# Reading the interface of a minibinder against ILDR2

The target is immunoglobulin-like domain containing receptor 2 (ILDR2), or the portion of it shown here.

Target sequence: MVEGLQVTVPDKKKVAMLFQPTVLRCHFSTSSHQPAVVQWKFKSYCQDRMGESLGMSSPRAQALSKRNLEWDPYLDCLDSRRTVRVVASKQGSTVTLGDFYRGREITIVHDADLQIGKLMWGDSGLYYCIITTPDDLEGKNEESVELLVLGE

Its site combines exposed hydrophobic side chains on strands with neighboring helices and loops that carry aromatic and charged residues. The binder is a 66-residue, three-helix protein.

Starting binder sequence: LREELRQMIRYIERLIERGNFSPRIMERFKFYYDAMKEALEGDDDDEEIFLIMRSFSNFAYSVEHQ

Co-folded model of the target and the binder:
Amino acid sequence: MVEGLQVTVPDKKKVAMLFQPTVLRCHFSTSSHQPAVVQWKFKSYCQDRMGESLGMSSPRAQALSKRNLEWDPYLDCLDSRRTVRVVASKQGSTVTLGDFYRGREITIVHDADLQIGKLMWGDSGLYYCIITTPDDLEGKNEESVELLVLGE
Amino acid sequence: LREELRQMIRYIERLIERGNFSPRIMERFKFYYDAMKEALEGDDDDEEIFLIMRSFSNFAYSVEHQ
């Protein structure tokens, strides 16, 4: 029996096309009768691009990195080595965008789905769906979706 | 995921056709192109396909925004 907060993202990885809209799905369940606060946070891929330039950027190099430690060089770095931005938050019916995203067609709909209008190159990275309730009895209050934006 | 891979292959074909990159960068694009074509034709699983696409996407981004 599970009580308290549970957060689920149906797709841990999503591929979407540049200049098209996308939706990052997030569901949660809670025993709280108070409205949850939903926040989406973005973390870019790690900024160590010079490492790729010094060596061959190849599928074999990626496989060797994964094989050795299950360490992901794109995702596993300190926040100081990447861009971290609040994308949007929702409390009740009010959605507030992070400062970096002002003017973009971004909102939170349904339960906790992040709706992003025309995608841009810089949108690739990790998106964290973070749910806050006063009655967190157990479980993880966040899940992440890796979004990869492809060109047309 | 294979549909997105097909779309990425079409995208890299357009990049190669434009030809406005250095010879070294063009060789890297052709390398990725070959890898993606092989993945589309082979038995690669979605995780392998995603990793190839991510590697290319990050390379292409660095070329166009550096």

At the start, binder helix 1 lies along target V15, M17 and L150 through E152. Helix 2 meets target P59, while helix 3 reaches target K13, Y74 and W121, among others.

All structures and binding outcomes here are computed predictions, with nothing measured. Each mutant carries one script-chosen substitution and is compared with the parent sequence, meaning the best design so far.

## R14N

Q: What follows when R14 in binder helix 1 becomes asparagine?

A: Predicted affinity falls. R14 hydrogen-bonds to the backbone of target E152, which a shorter side chain may not reach. The mutant cannot be placed reliably on the target, so this explanation is tentative.

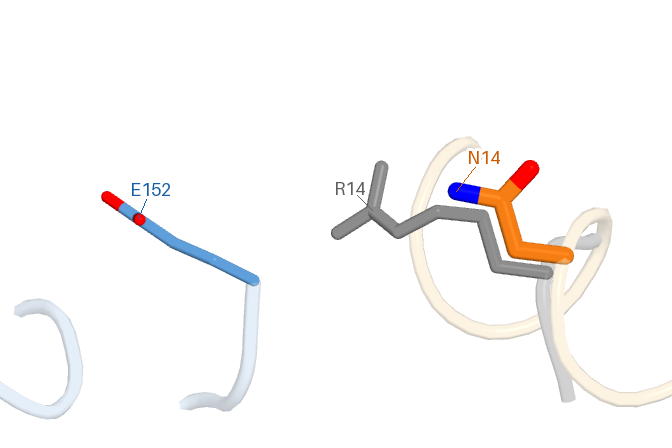
R14N near target E152, with the mutant overlaid on the parent's pose, the old side chain gray, the new one orange and the target blue. These views use one predicted model apiece and draw its polar contacts as dashes; some don't hold up in repeat predictions, and the text doesn't count them.

## A60M

Q: How does methionine fare in place of A60 in binder helix 3?

A: It ranks better, and A60M joins the parent sequence. Alanine has no steady target contact, whereas methionine rests against target W121, plausibly covering part of its broad ring. Elsewhere, binder Q7 gains a hydrogen bond to the backbone of target G151 and binder L51 meets target P73 and Y74, although some contacts with target V15 and L148 disappear.

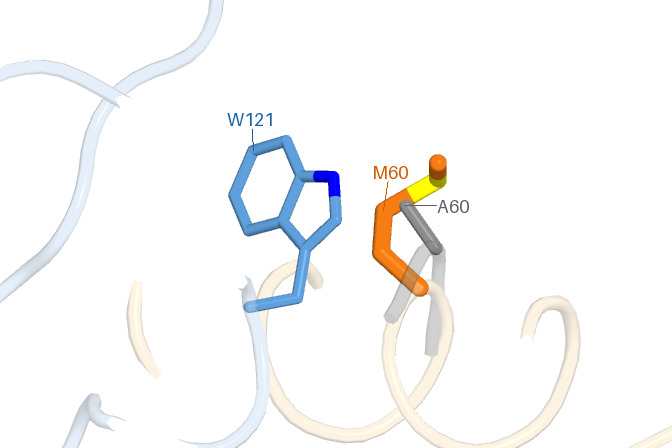
A60M beside target W121, with the earlier binder overlaid on the new pose.

## L51S

Q: What is the effect of serine replacing L51 in binder helix 3?

A: Computed binding goes down. Leucine nestles among target Q62, A63, P73 and Y74, while serine only grazes D72 and Y74. The small polar group probably leaves this space underfilled.

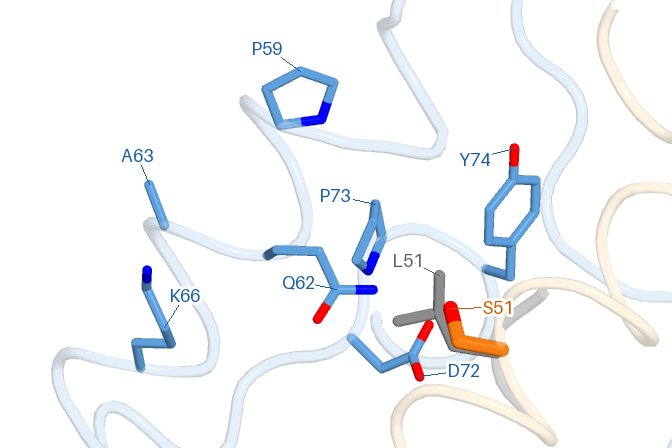
L51S with target residues including Q62, A63, P73 and Y74.

## L51M

Q: And if binder L51 becomes methionine?

A: The ranking is about the same, so leucine stays. Methionine keeps the same target partners and adds K66. Together with the serine result, this suggests that nonpolar bulk matters more here than exact shape.

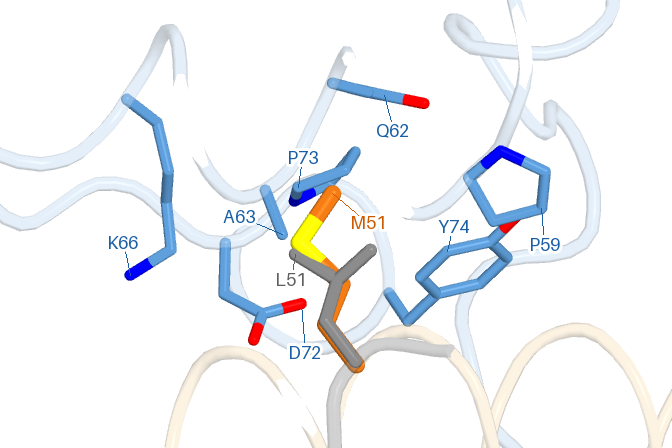
L51M with target residues including A63, K66, P73 and Y74.

## R10L

Q: What does leucine do in place of R10 in binder helix 1?

A: It brings a large predicted loss. Neither side chain touches the target steadily, so direct contacts do not explain the result. The effect may be indirect, since binder Q7 and N58 lose hydrogen bonds to the target backbone at G151 and C46.

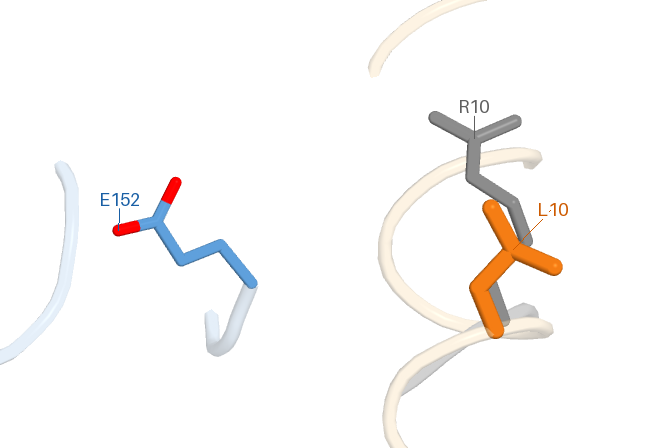
R10L shown with target E152.

## E4Y

Q: How does the binder respond when E4 in helix 1 becomes tyrosine?

A: Predicted affinity rises sharply, and E4Y is carried forward alongside A60M. Glutamate contacts only target L150, but tyrosine spans V15, M17 and L150. An aromatic ring likely suits this hydrophobic patch better than a carboxylate, which is costly to remove from water.

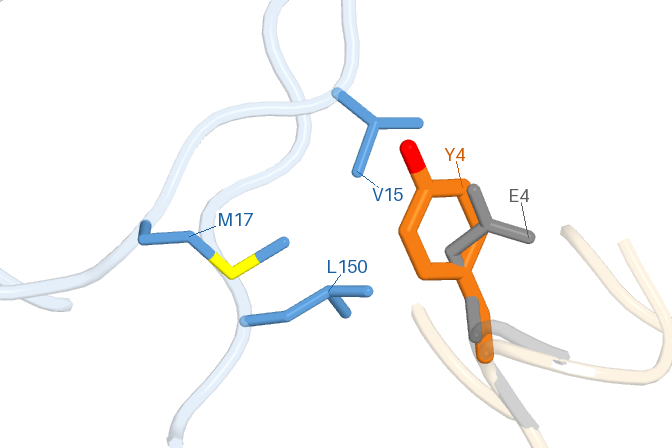
E4Y beside target V15, M17 and L150.

## E48K

Q: What comes of reversing the charge of E48 in binder helix 3 with lysine?

A: Computed binding is essentially unchanged, and E48 stays. Glutamate touches target A63 and forms a salt bridge with R67, whereas lysine merely brushes K66. That bridge appears dispensable, perhaps because water competes for both charges.

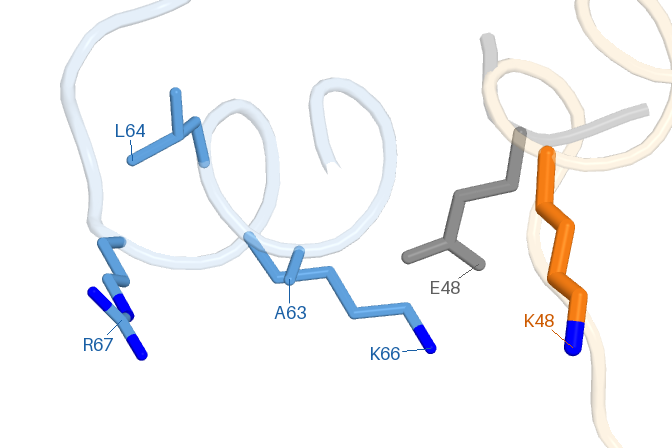
E48K with target A63, L64, K66 and R67.

## D44N

Q: Does it matter if D44, in a binder loop, becomes neutral asparagine?

A: The ranking hardly moves, and the substitution is not kept. Aspartate forms a salt bridge with target R60, while asparagine has no lasting target contact. This charge pair also seems to contribute little on its own.

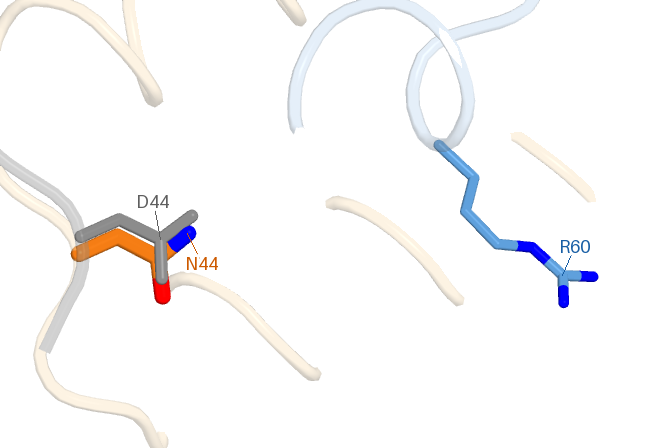
D44N near target R60.

## S57G

Q: What happens when S57 in binder helix 3 is reduced to glycine?

A: The mutant ranks far worse. Serine sits against target W121 and hydrogen-bonds to S124. Glycine loses that bond and scarcely reaches the ring. Its flexibility may also weaken the helix, and this mutant cannot separate the two effects.

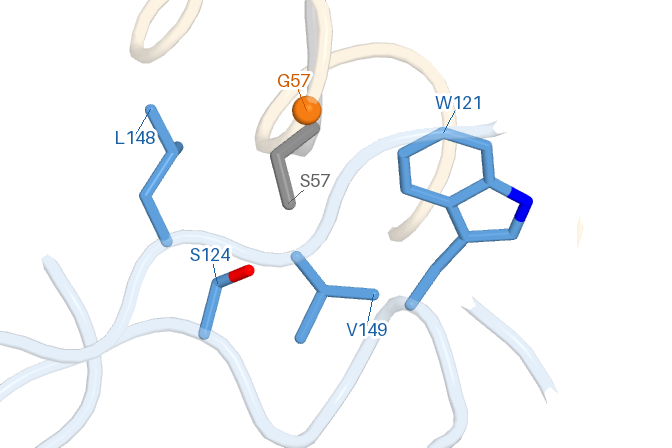
S57G with target W121, S124, L148 and V149.

## Y61W

Q: How does tryptophan compare with Y61 in binder helix 3?

A: Predicted affinity holds level, so tyrosine remains. Both rings lie against target W121 and G122. The larger one finds no new partner, suggesting that tyrosine already covers the useful surface.

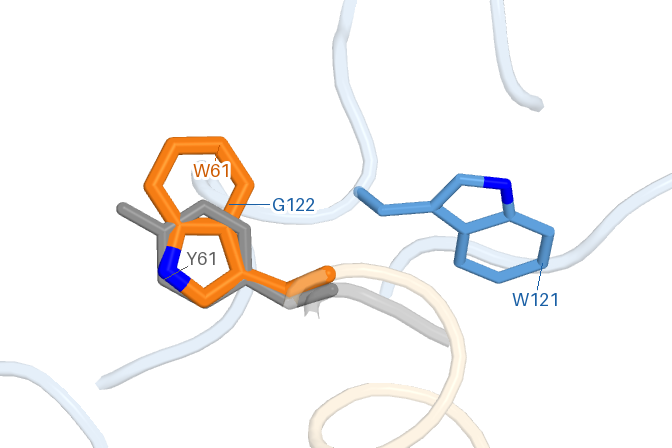
Y61W beside target W121 and G122.

## F50E

Q: What results from exchanging F50 in binder helix 3 for glutamate?

A: The exchange is expected to hurt. Phenylalanine covers target K13, V15 and L148. Glutamate keeps only K13, forming a salt bridge as binder E47 loses its own bridge to that lysine. The mutant seems to give up hydrophobic contact merely to trade one charge pair for another.

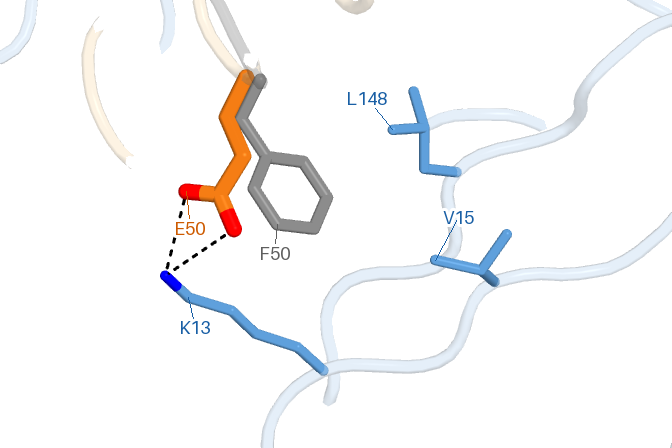
F50E with target K13, V15 and L148.

## E48Q

Q: What if E48 in binder helix 3 becomes glutamine?

A: There is no clear predicted change, and the parent sequence stands. Glutamine retains contact with target A63 but lacks the salt bridge to R67. Negative, neutral and positive side chains thus all rank similarly here.

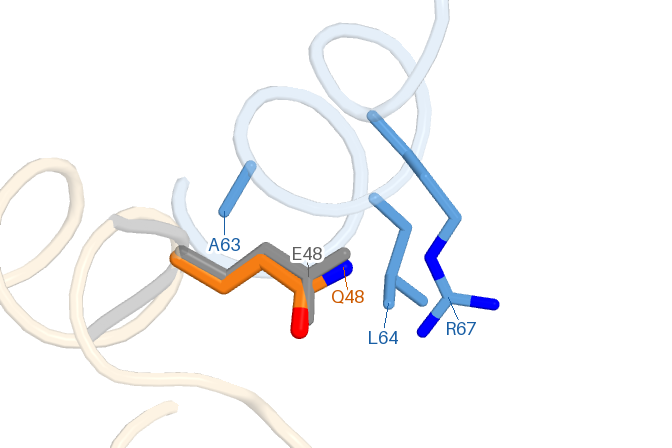
E48Q near target A63, L64 and R67.

## Q7M

Q: How does methionine perform in place of Q7 in binder helix 1?

A: It ranks worse. Glutamine touches target M17 and hydrogen-bonds to the backbone of G151. Methionine contacts target M17, L150 and E152 but cannot replace that bond, which appears to be worth more than the added packing.

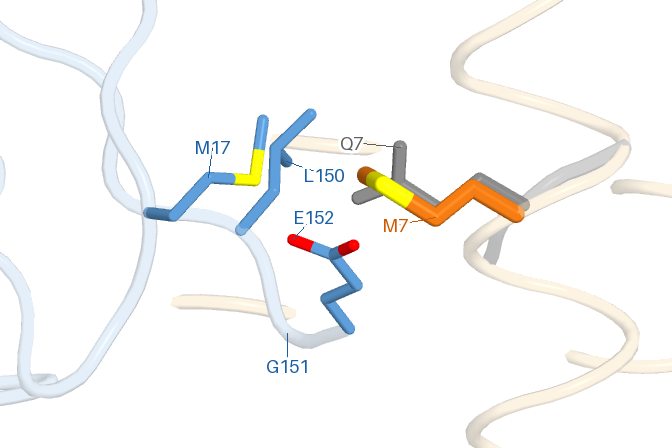
Q7M with target M17, L150, G151 and E152.

## Y11I

Q: What follows when isoleucine replaces Y11 in binder helix 1?

A: Computed binding goes down steeply. Tyrosine reaches across target W121, G151 and E152, while isoleucine meets only E152. Binder Q7 and M8 lose contacts too, including the hydrogen bond to target G151, so the ring may help seat this whole stretch of helix.

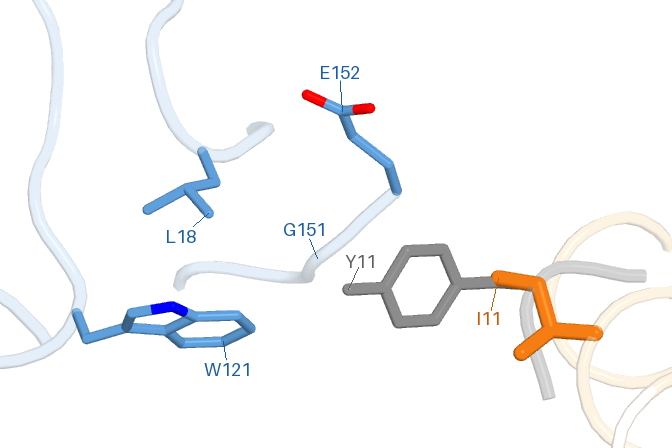
Y11I with target L18, W121, G151 and E152.

## E64L

Q: What is the effect of changing E64 in binder helix 3 to leucine?

A: The result is a predicted loss. Both side chains touch target W121, so the contacts offer no explanation. One possibility is that a position this near the binder's end is exposed to water and favors a polar group.

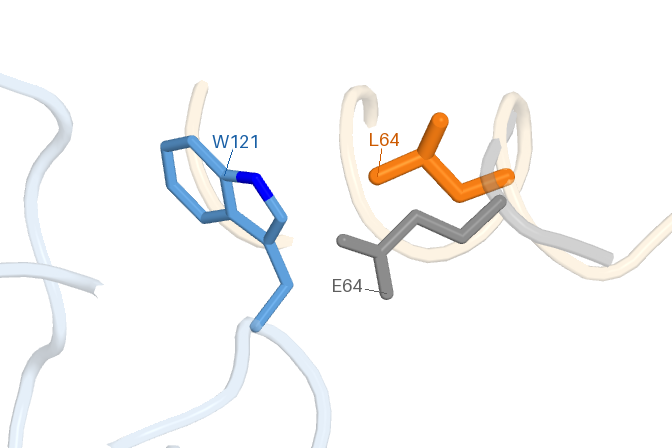
E64L beside target W121.

## F31D

Q: How does the binder fare when F31 in helix 2 becomes aspartate?

A: Predicted affinity rises, and F31D enters the parent sequence. Phenylalanine lies along target S57, S58 and P59, while aspartate keeps only P59. Elsewhere, binder A35 meets target R60, and binder D45 and E47 engage target R67, as some contacts with target K13, P59 and Y74 lapse. The gain may reflect this rearrangement, or added negative charge near an arginine-bearing target helix.

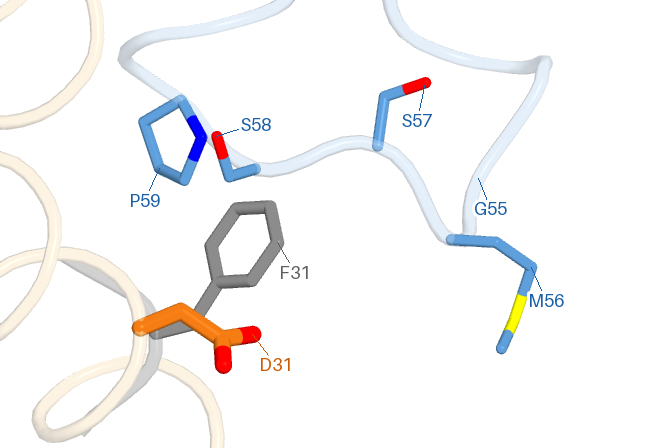
F31D alongside target G55 through P59.

## A39Q

Q: What does glutamine do in place of A39 in binder helix 2?

A: It is expected to hurt. Alanine lightly touches target R60, and glutamine finds no steady partner. Binder A35 and E38 also lose their packing against that arginine, so the longer side chain may disturb the local fit despite new contacts elsewhere.

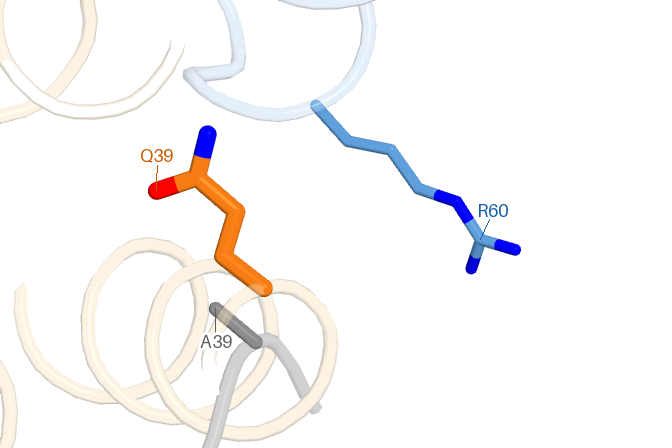
A39Q near target R60.

## F50Y

Q: What changes when F50 in binder helix 3 becomes tyrosine?

A: Computed binding stays about level, and phenylalanine is retained. Both rings contact target K13, E146 and L148, and tyrosine adds a hydrogen bond to E146. That bond may only repay the cost of taking its polar partners away from water.

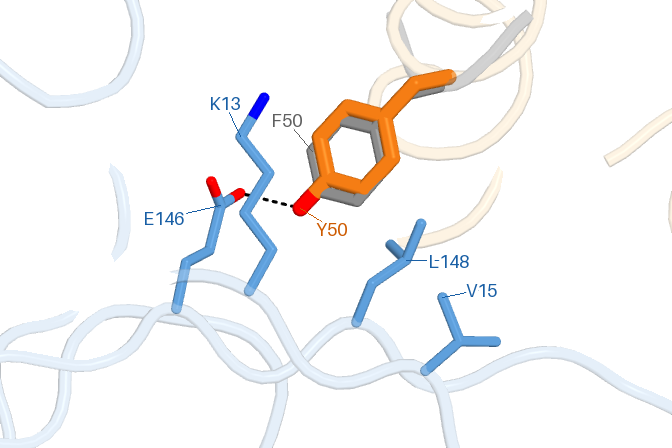
F50Y with target K13, V15, E146 and L148.

## The resulting binder

The best design carries E4Y, F31D and A60M. It ranks far better than the start, and its interface is predicted with confidence.

Final binder sequence: LREYLRQMIRYIERLIERGNFSPRIMERFKDYYDAMKEALEGDDDDEEIFLIMRSFSNFMYSVEHQ

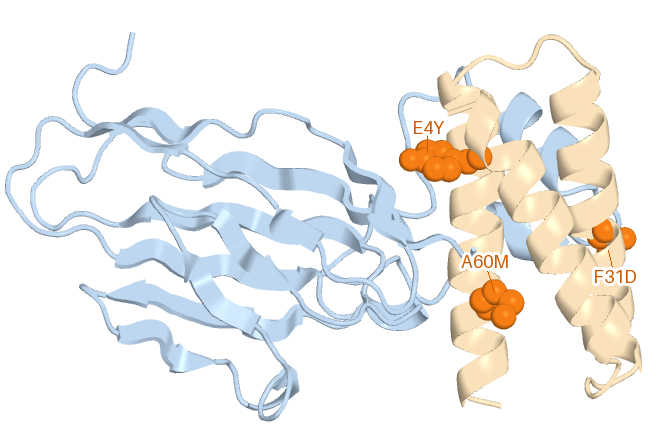
The whole final complex, with the target pale blue, the binder pale orange and the side chains of E4Y, F31D and A60M as orange spheres.

## What this target wants from a binder

In binder helix 1, the predictions favor aromatic rings at position 4, over target V15, M17 and L150, and at position 11, reaching target W121 and the end of the target chain. They also favor polar side chains at binder positions 7 and 14 that can hydrogen-bond to the target backbone at G151 and E152.

In helix 3, they favor an aromatic ring at position 50, nonpolar bulk at 51 and a hydrogen-bonding serine at 57. Methionine at 60 and either tyrosine or tryptophan at 61 help surround target W121. Binder R54 forms salt bridges with target D72 and E146, although no mutant tests its importance.

Near the target helix bearing P59, R60 and R67, the models prefer aspartate to phenylalanine at binder position 31 and alanine to glutamine at 39. The salt bridges from binder D44 and E48 each appear dispensable, at least before F31D is introduced.

The predictions argue against removing the rings at binder positions 11 and 50, shrinking 51 or 57, or giving up hydrogen bonds to the target backbone. They also disfavor adding hydrophobicity indiscriminately, as Q7M, R10L and E64L show. A larger nonpolar surface is expected to help where it reaches an uncovered hydrophobic patch and leaves the useful polar contacts intact.